# Fitting a nanobody to an ABM domain-containing protein

How does a binder cover a greasy surface without stranding the polar groups around it? This site on an ABM domain-containing protein from Hymenochaetales mixes aromatic, small nonpolar and charged side chains along a helical face, bordered by a strand and a glycine-bearing loop. Burying the nonpolar parts sheds water favorably, but buried polar groups need new partners.

Target sequence: MASTPDAFSNKVILVAQVSAKPGKGDDLQRYLTAIHKFSNSDGEPGCLTFRTSRSGDKFVVFEEYADKAAVAKHFEGEQFKAFVAAAPEIAEGGPTLAYYEEFTSA

Starting nanobody: EVQLVESGGGLVQAGGSLRLSCVASGITISNNIMAWYRQPPGNERDWVATIIDSVELYADSVKGRFTVSRDNAKNTLYLQMNSLEPEDTATYYCWDMKGSIWGQGTLVTVSS

In silico complex, binder last:
Amino acid sequence: MASTPDAFSNKVILVAQVSAKPGKGDDLQRYLTAIHKFSNSDGEPGCLTFRTSRSGDKFVVFEEYADKAAVAKHFEGEQFKAFVAAAPEIAEGGPTLAYYEEFTSA
Amino acid sequence: EVQLVESGGGLVQAGGSLRLSCVASGITISNNIMAWYRQPPGNERDWVATIIDSVELYADSVKGRFTVSRDNAKNTLYLQMNSLEPEDTATYYCWDMKGSIWGQGTLVTVSS
């Protein structure tokens, strides 16, 4: 499991995990929903997959990007910056980010 | 035990520069999401800058003037502040997102 996509030559899979502070789960979901809407729009063509999931106060986001430059562009998005600005008040820990290369049966 | 210790604050004239340091212990800051926030006197805490992997994010009010960076060998986060303005006066805090831990803060005062 690579901790960064620096060696990747193609698509980047990113698995993000984050937990909400007690009582902040719906707030965190609202921020992730805003990111989900933008990343699945024409505004972020380099984001190929952005799927959000929740179990209690735990969240997992499965993400796919065209390349490492598209990952950097995603982090620069206004909706992601809004989450970053709010994070001290809503997130317990994380997000943790894990990067993968896709493999196929080709 | 995770600790973050900020230093480098002080009194500076408008137009001047300062470099803040945040030395981390109990965590490894490489690949962590680390950030700087500031609290102006009598006001709420404002986001300043975040570093995530190799990506640097800035609040609009400081973009082009401030640079966030880290030295993994020294386990230290930096904030280079140039072209300082009186409205930059605040206590600056570093913050570790993974542990949700704040430093104690370092005061920056910018006089006109």

All structures here are predicted, and every effect on binding is a computed judgment of the modelled interface, not a measurement. Numbering is sequential along each chain, without an antibody scheme. Mutations always belong to the binder.

Initially, the binder's CDR2 loop lies against target A72, F75, E76, F80 and L97, while its CDR3 loop covers target A87, P88, G94 and P95. Framework Y37 and W47 meet the helix around target V84. Each trial modifies the incumbent, the best design so far, and is compared with it.

## Trial 1

M97→W with S100→D is predicted to be advantageous. Methionine touches only target G94 and P95; the larger indole also reaches F83, V84, A87 and A91, and the residue hydrogen-bonds to the backbone of G93 and G94. D100 replaces a glancing serine contact with a salt bridge to target K21. Either gain could be responsible, and both enter the incumbent.

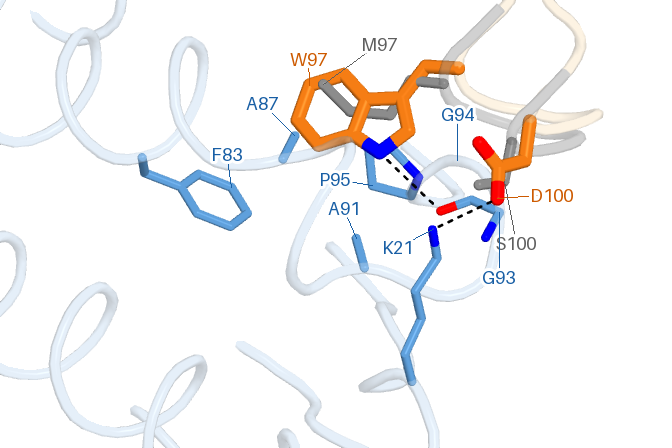
M97→W and S100→D near target K21, F83, A87 and G93, with old side chains gray, new ones orange and target residues blue. Each close-up shows one of several predicted models, with close polar atoms joined by dashes; the text follows the consensus of the predictions, so the two can differ.

## Trial 2

W97→L with K98→S gives a poorer predicted binder. Leucine keeps target G94 and P95 but no longer reaches the helix or bonds to G93. S98 loses the lysine's backbone hydrogen bond to target G94. A looser hold on this loop is the likely cost.

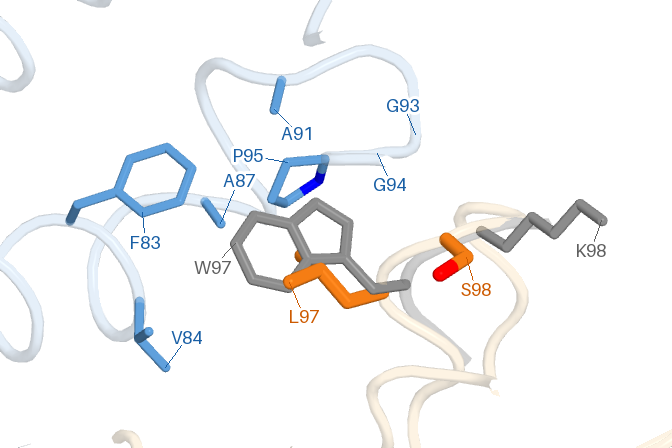
W97→L and K98→S beside target F83, A87, G94 and P95.

## Trial 3

Combining I52→N and K98→R is predicted to be severely damaging. Isoleucine rests against target F75 and F80, whereas polar asparagine merely grazes F75, probably leaving these rings poorly covered. R98 loses the backbone bond to target G94, and binder D53 loses its hydrogen bond to target Y99.

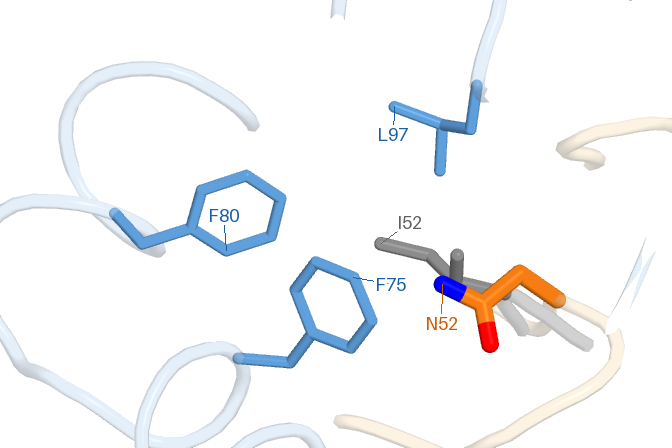
I52→N with target F75, F80 and L97.

## Trial 4

W95→M and D100→L together make a much poorer predicted binder. Tryptophan lies against target A87 and P88, but methionine only brushes P88. L100 gives up the K21 salt bridge for contact with target P88, E92 and G93, which apparently does not compensate.

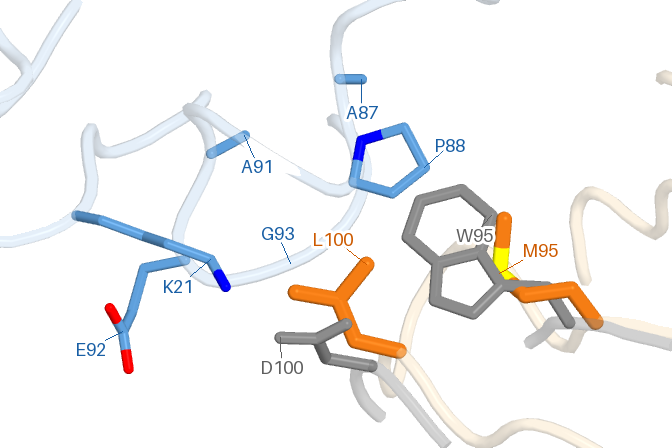
W95→M and D100→L near target K21, A87, P88 and G93.

## Trial 5

The pair W95→L and D100→H is predicted to be very harmful. Leucine also scarcely reaches target P88, suggesting that a flat ring suits this proline better than an aliphatic chain. H100 hydrogen-bonds to the backbone of target G93, but W97's bond there disappears, as does the salt bridge.

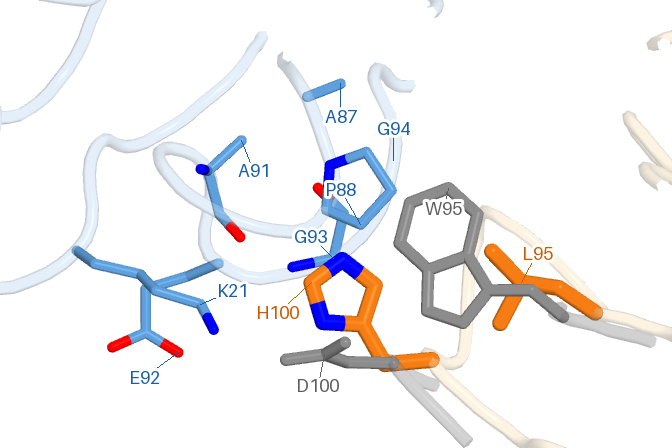
W95→L and D100→H near target K21, P88, E92 and G93.

## Trial 6

W95→F, W97→M and D100→A are predicted to be tolerated, with no clear change, so the incumbent stays. F95 keeps a ring against target P88, while M97 holds target V84, A87 and the G94 backbone. A100 cannot form the salt bridge, so neither that bridge nor W97 appears indispensable. The contrast with trials 4 and 5 points toward aromatic character at binder position 95.

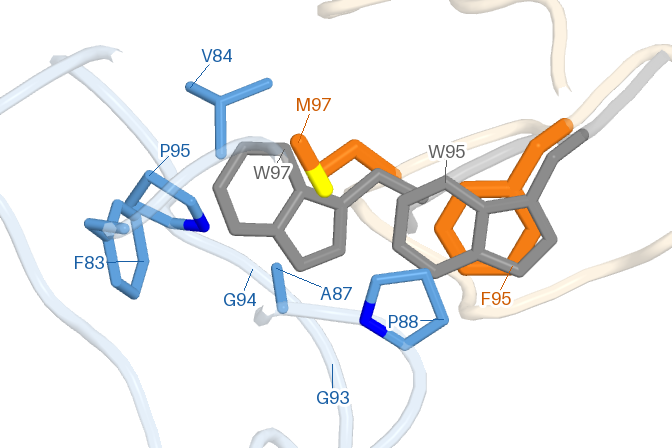
W95→F and W97→M beside target V84, A87, P88 and G94.

## Trial 7

With D53→S and L57→M, the design is a far poorer predicted binder. Serine touches target T4 and abandons the hydrogen bond to target Y99, whose hydroxyl is a natural partner for a carboxylate. M57 keeps target F75 and F80 while exchanging E76 for V84. The lost polar bond is a plausible, though not isolated, cause.

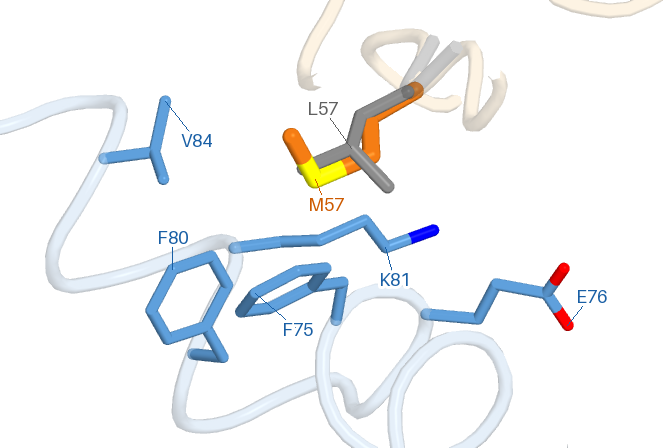
L57→M against target F75, E76, F80 and V84.

## Trial 8

Y58→K plus K98→L is predicted to be harmful. Position 58 only skims target K81 either way, though lysine brings a like charge nearby. L98 loses the backbone bond to target G94, and binder L57 slips off target E76. Every replacement of K98 so far loses that bond, hinting that its side chain influences backbone placement.

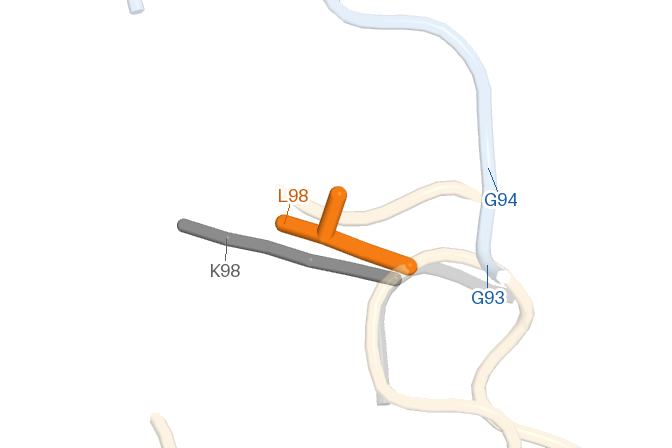
K98→L next to target G93 and G94.

## Trial 9

L57→I with Y58→S yields a better predicted binder. Isoleucine, branched closer to the backbone, retains target F75, E76 and F80 and adds K81 and V84. The backbone of S58 hydrogen-bonds to target K81, which tyrosine hardly touches. CDR2 seems to sit more snugly on the helix, and both mutations carry forward.

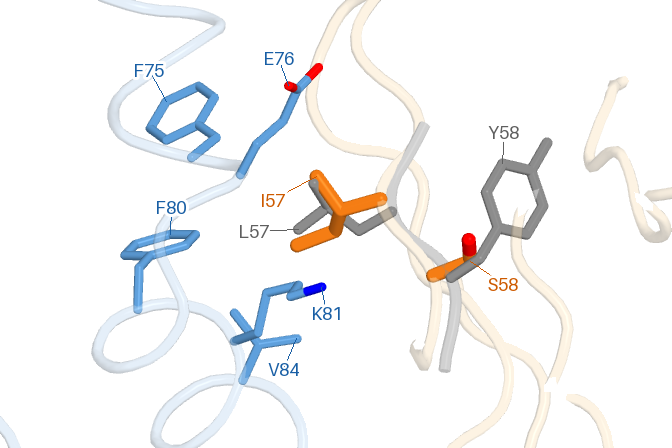
L57→I and Y58→S along target F75, F80, K81 and V84.

## Trial 10

Together, S58→L, W95→R and D100→F are predicted to be heavily damaging. L58 loses the bond to target K81, and neither R95 nor F100 finds a stable partner. Charged arginine is probably a poor cover for nonpolar target A87 and P88. Binder Y37 also loses its hydrogen bonds to the backbone of target V84 and A85.

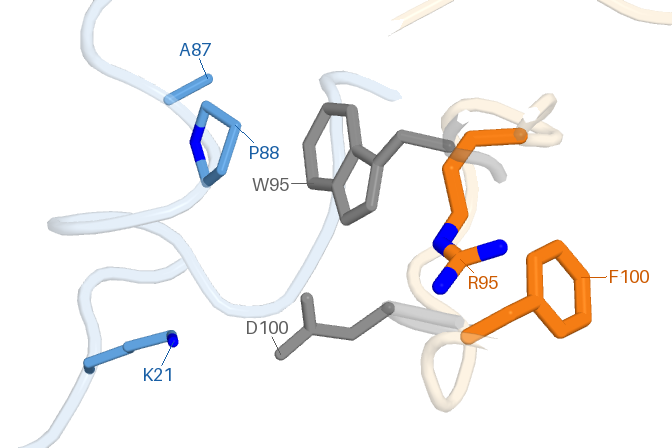
W95→R and D100→F with target K21, A87 and P88.

## Trial 11

T50→P and I52→F produce a much poorer predicted binder. Phenylalanine keeps target F75 and F80 and adds V84, but P50 largely withdraws from V84, and the D53 bond to target Y99 breaks. Proline may distort the start of CDR2, so this result does not rule out a ring at position 52.

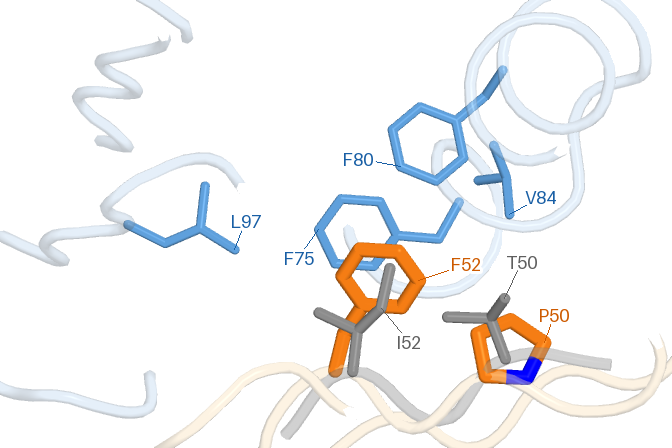
T50→P and I52→F near target F75, F80, V84 and L97.

## Trial 12

The combination V55→I, I57→L and W97→M is predicted to be harmful. I55 touches target A72 and F75 just as valine does. L57 relinquishes target K81 and V84, M97 retreats to target G94 and P95, and the S58 backbone bond disappears. Since M97 is tolerated in trial 6, the CDR2 losses may matter here.

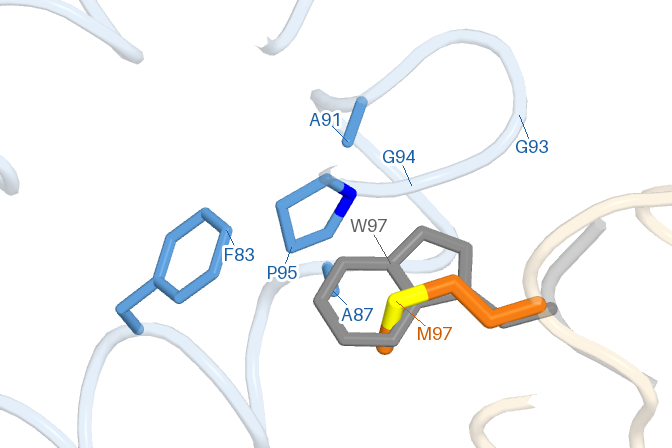
W97→M beside target F83, A87, G93 and P95.

## Trial 13

D53→S with D100→F is predicted to be damaging. Serine hydrogen-bonds to the backbone of target S3 instead of to Y99, and F100 exchanges the K21 salt bridge for contact with target E92 and G93. Neither new contact seems to repay the loss of the two carboxylates.

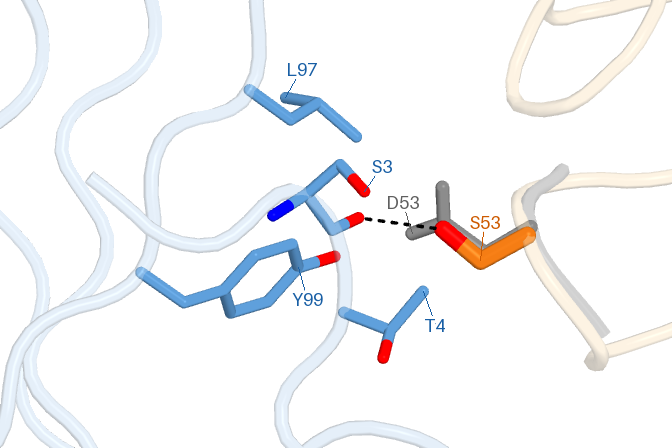
D53→S among target S3, T4, L97 and Y99.

## Trial 14

Introducing D53→M, I57→T and S58→K leaves a far poorer predicted binder. Methionine touches target P5, F75 and Y99 but forms no hydrogen bond. Smaller, more polar T57 lets go of target F75, F80 and V84, and K58 loses the bond to target K81. CDR2 thus sheds both polar anchoring and nonpolar cover.

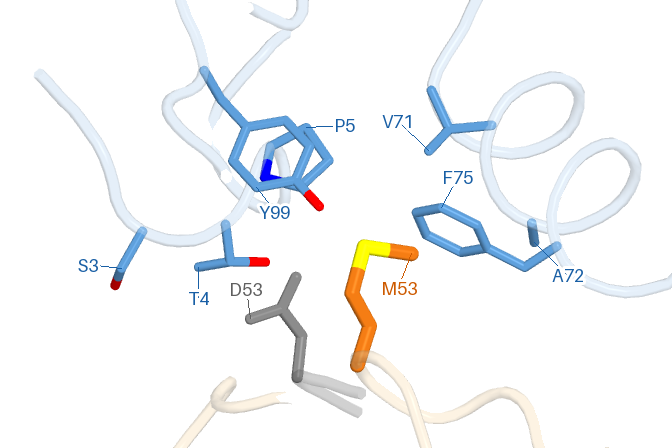
D53→M near target P5, F75 and Y99.

## Trial 15

I52→Q alongside S58→N is predicted to be very harmful. Glutamine loses target F80 and only skirts F75, echoing asparagine: an amide seems ill suited to this aromatic patch. N58 fails to keep the bond to target K81, and D53 again loses target Y99.

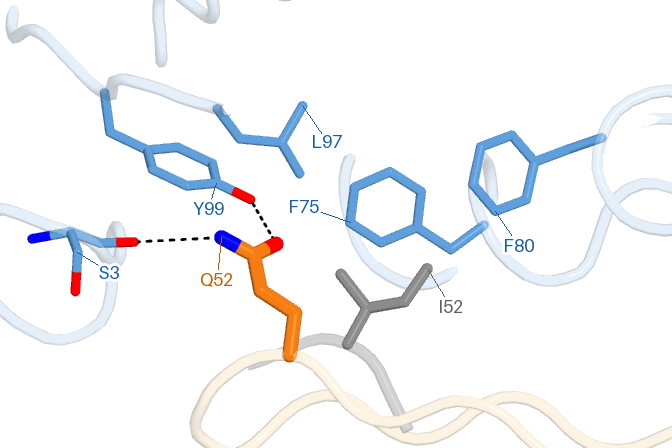
I52→Q with target F75, F80, L97 and Y99.

## Trial 16

I33→F and I57→L give a poorer predicted binder. In CDR1, F33 keeps target P95 and gains target L97, while L57 loses target K81. Binder W97 also loses its backbone bond to target G94. These modest shifts do not clearly explain the outcome.

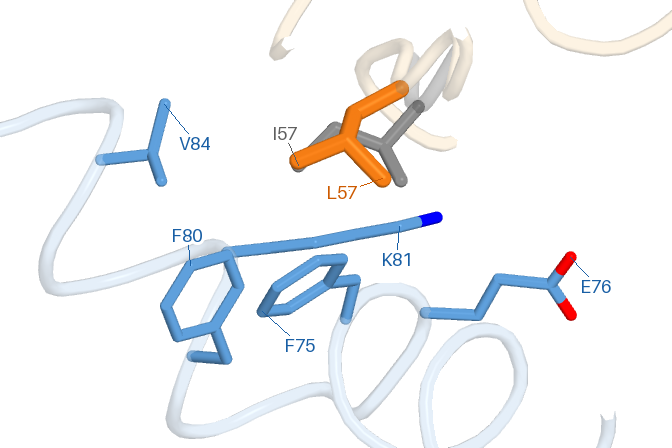
I57→L against target F75, F80, K81 and V84.

## Trial 17

T28→S, I52→Y and E56→P are predicted to be helpful. Tyrosine keeps target F75 and F80 and extends to V84, P95 and L97, spanning helix, loop and strand. Positions 28 and 56 make no persistent contact before or after. Y52 is therefore the likeliest contributor, although P56 could stiffen CDR2. All three join the incumbent.

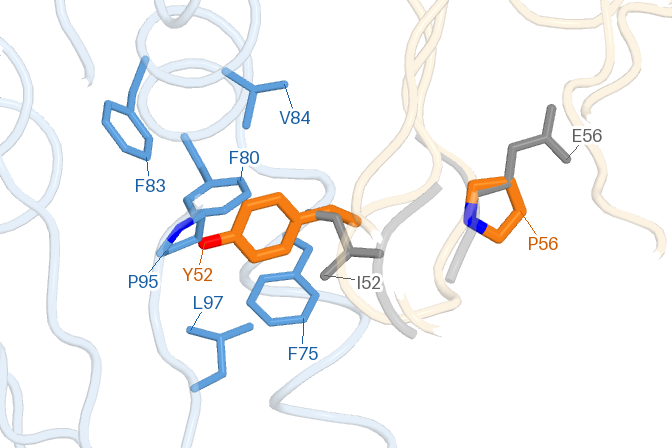
I52→Y and E56→P near target F75, F80, P95 and L97.

## Trial 18

V55→L paired with I57→Y is predicted to be severely damaging. L55 retains only target A72, and Y57 only F75. Binder Y52 also comes away from target F80 and V84. The larger side chains cover less, suggesting that they crowd CDR2 off the helix.

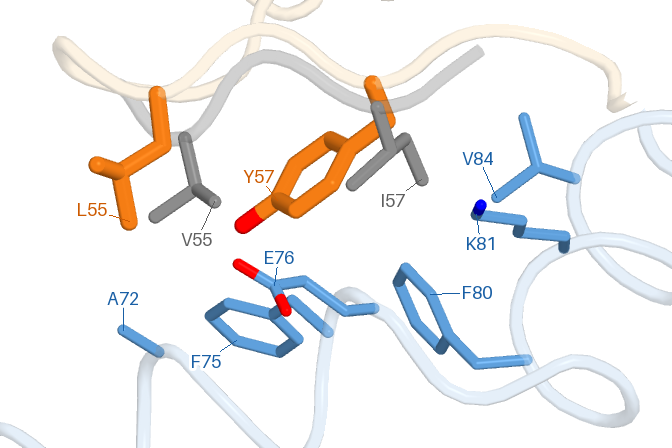
V55→L and I57→Y along target A72, F75, F80 and V84.

## Trial 19

Y52→R with I57→L makes a much poorer predicted binder. Arginine hydrogen-bonds to target Y99 but gives up F80, V84 and P95, while L57 keeps only target E76 and K81. A new polar bond seems unable to offset the uncovered nonpolar surface.

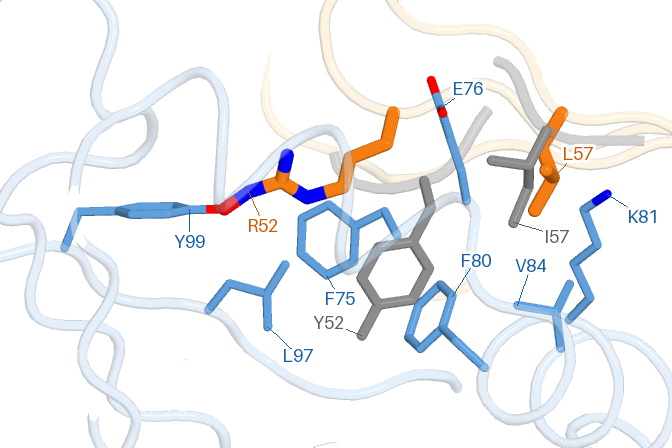
Y52→R and I57→L near target F75, F80, V84 and Y99.

## The resulting design

The best design comes from trial 17 and carries T28→S, I52→Y, E56→P, L57→I, Y58→S, M97→W and S100→D. It is a far better predicted binder than the starting nanobody, and its interface is modelled with confidence.

Final sequence: EVQLVESGGGLVQAGGSLRLSCVASGISISNNIMAWYRQPPGNERDWVATIYDSVPISADSVKGRFTVSRDNAKNTLYLQMNSLEPEDTATYYCWDWKGDIWGQGTLVTVSS

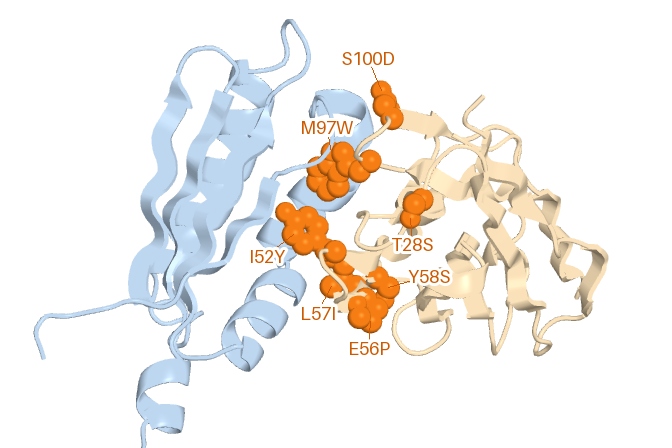
The final complex, with the target pale blue, the binder pale orange and side chains that differ from the start as orange spheres.

## What this target wants

The predictions favor close nonpolar cover of target F75, F80 and V84, supplied by a broad tyrosine at binder position 52 and compact, branched V55 and I57. They also favor an aromatic ring at binder position 95 against target P88. W97 links the target's helix and loop, although methionine can serve in some combinations. Binder Y37, W47 and W102 line the helical face but remain untested.

Around this core, the favored designs pair binder D53 with target Y99, the S58 backbone with target K81, and D100 with target K21, the last apparently replaceable. They also retain T50 and K98.

The predictions disfavor amides or arginine at position 52, nonaromatic residues at 95, proline at 50, extra bulk at 55 and 57, and removal of D53. Because every trial combines mutations, each of these preferences remains an inference.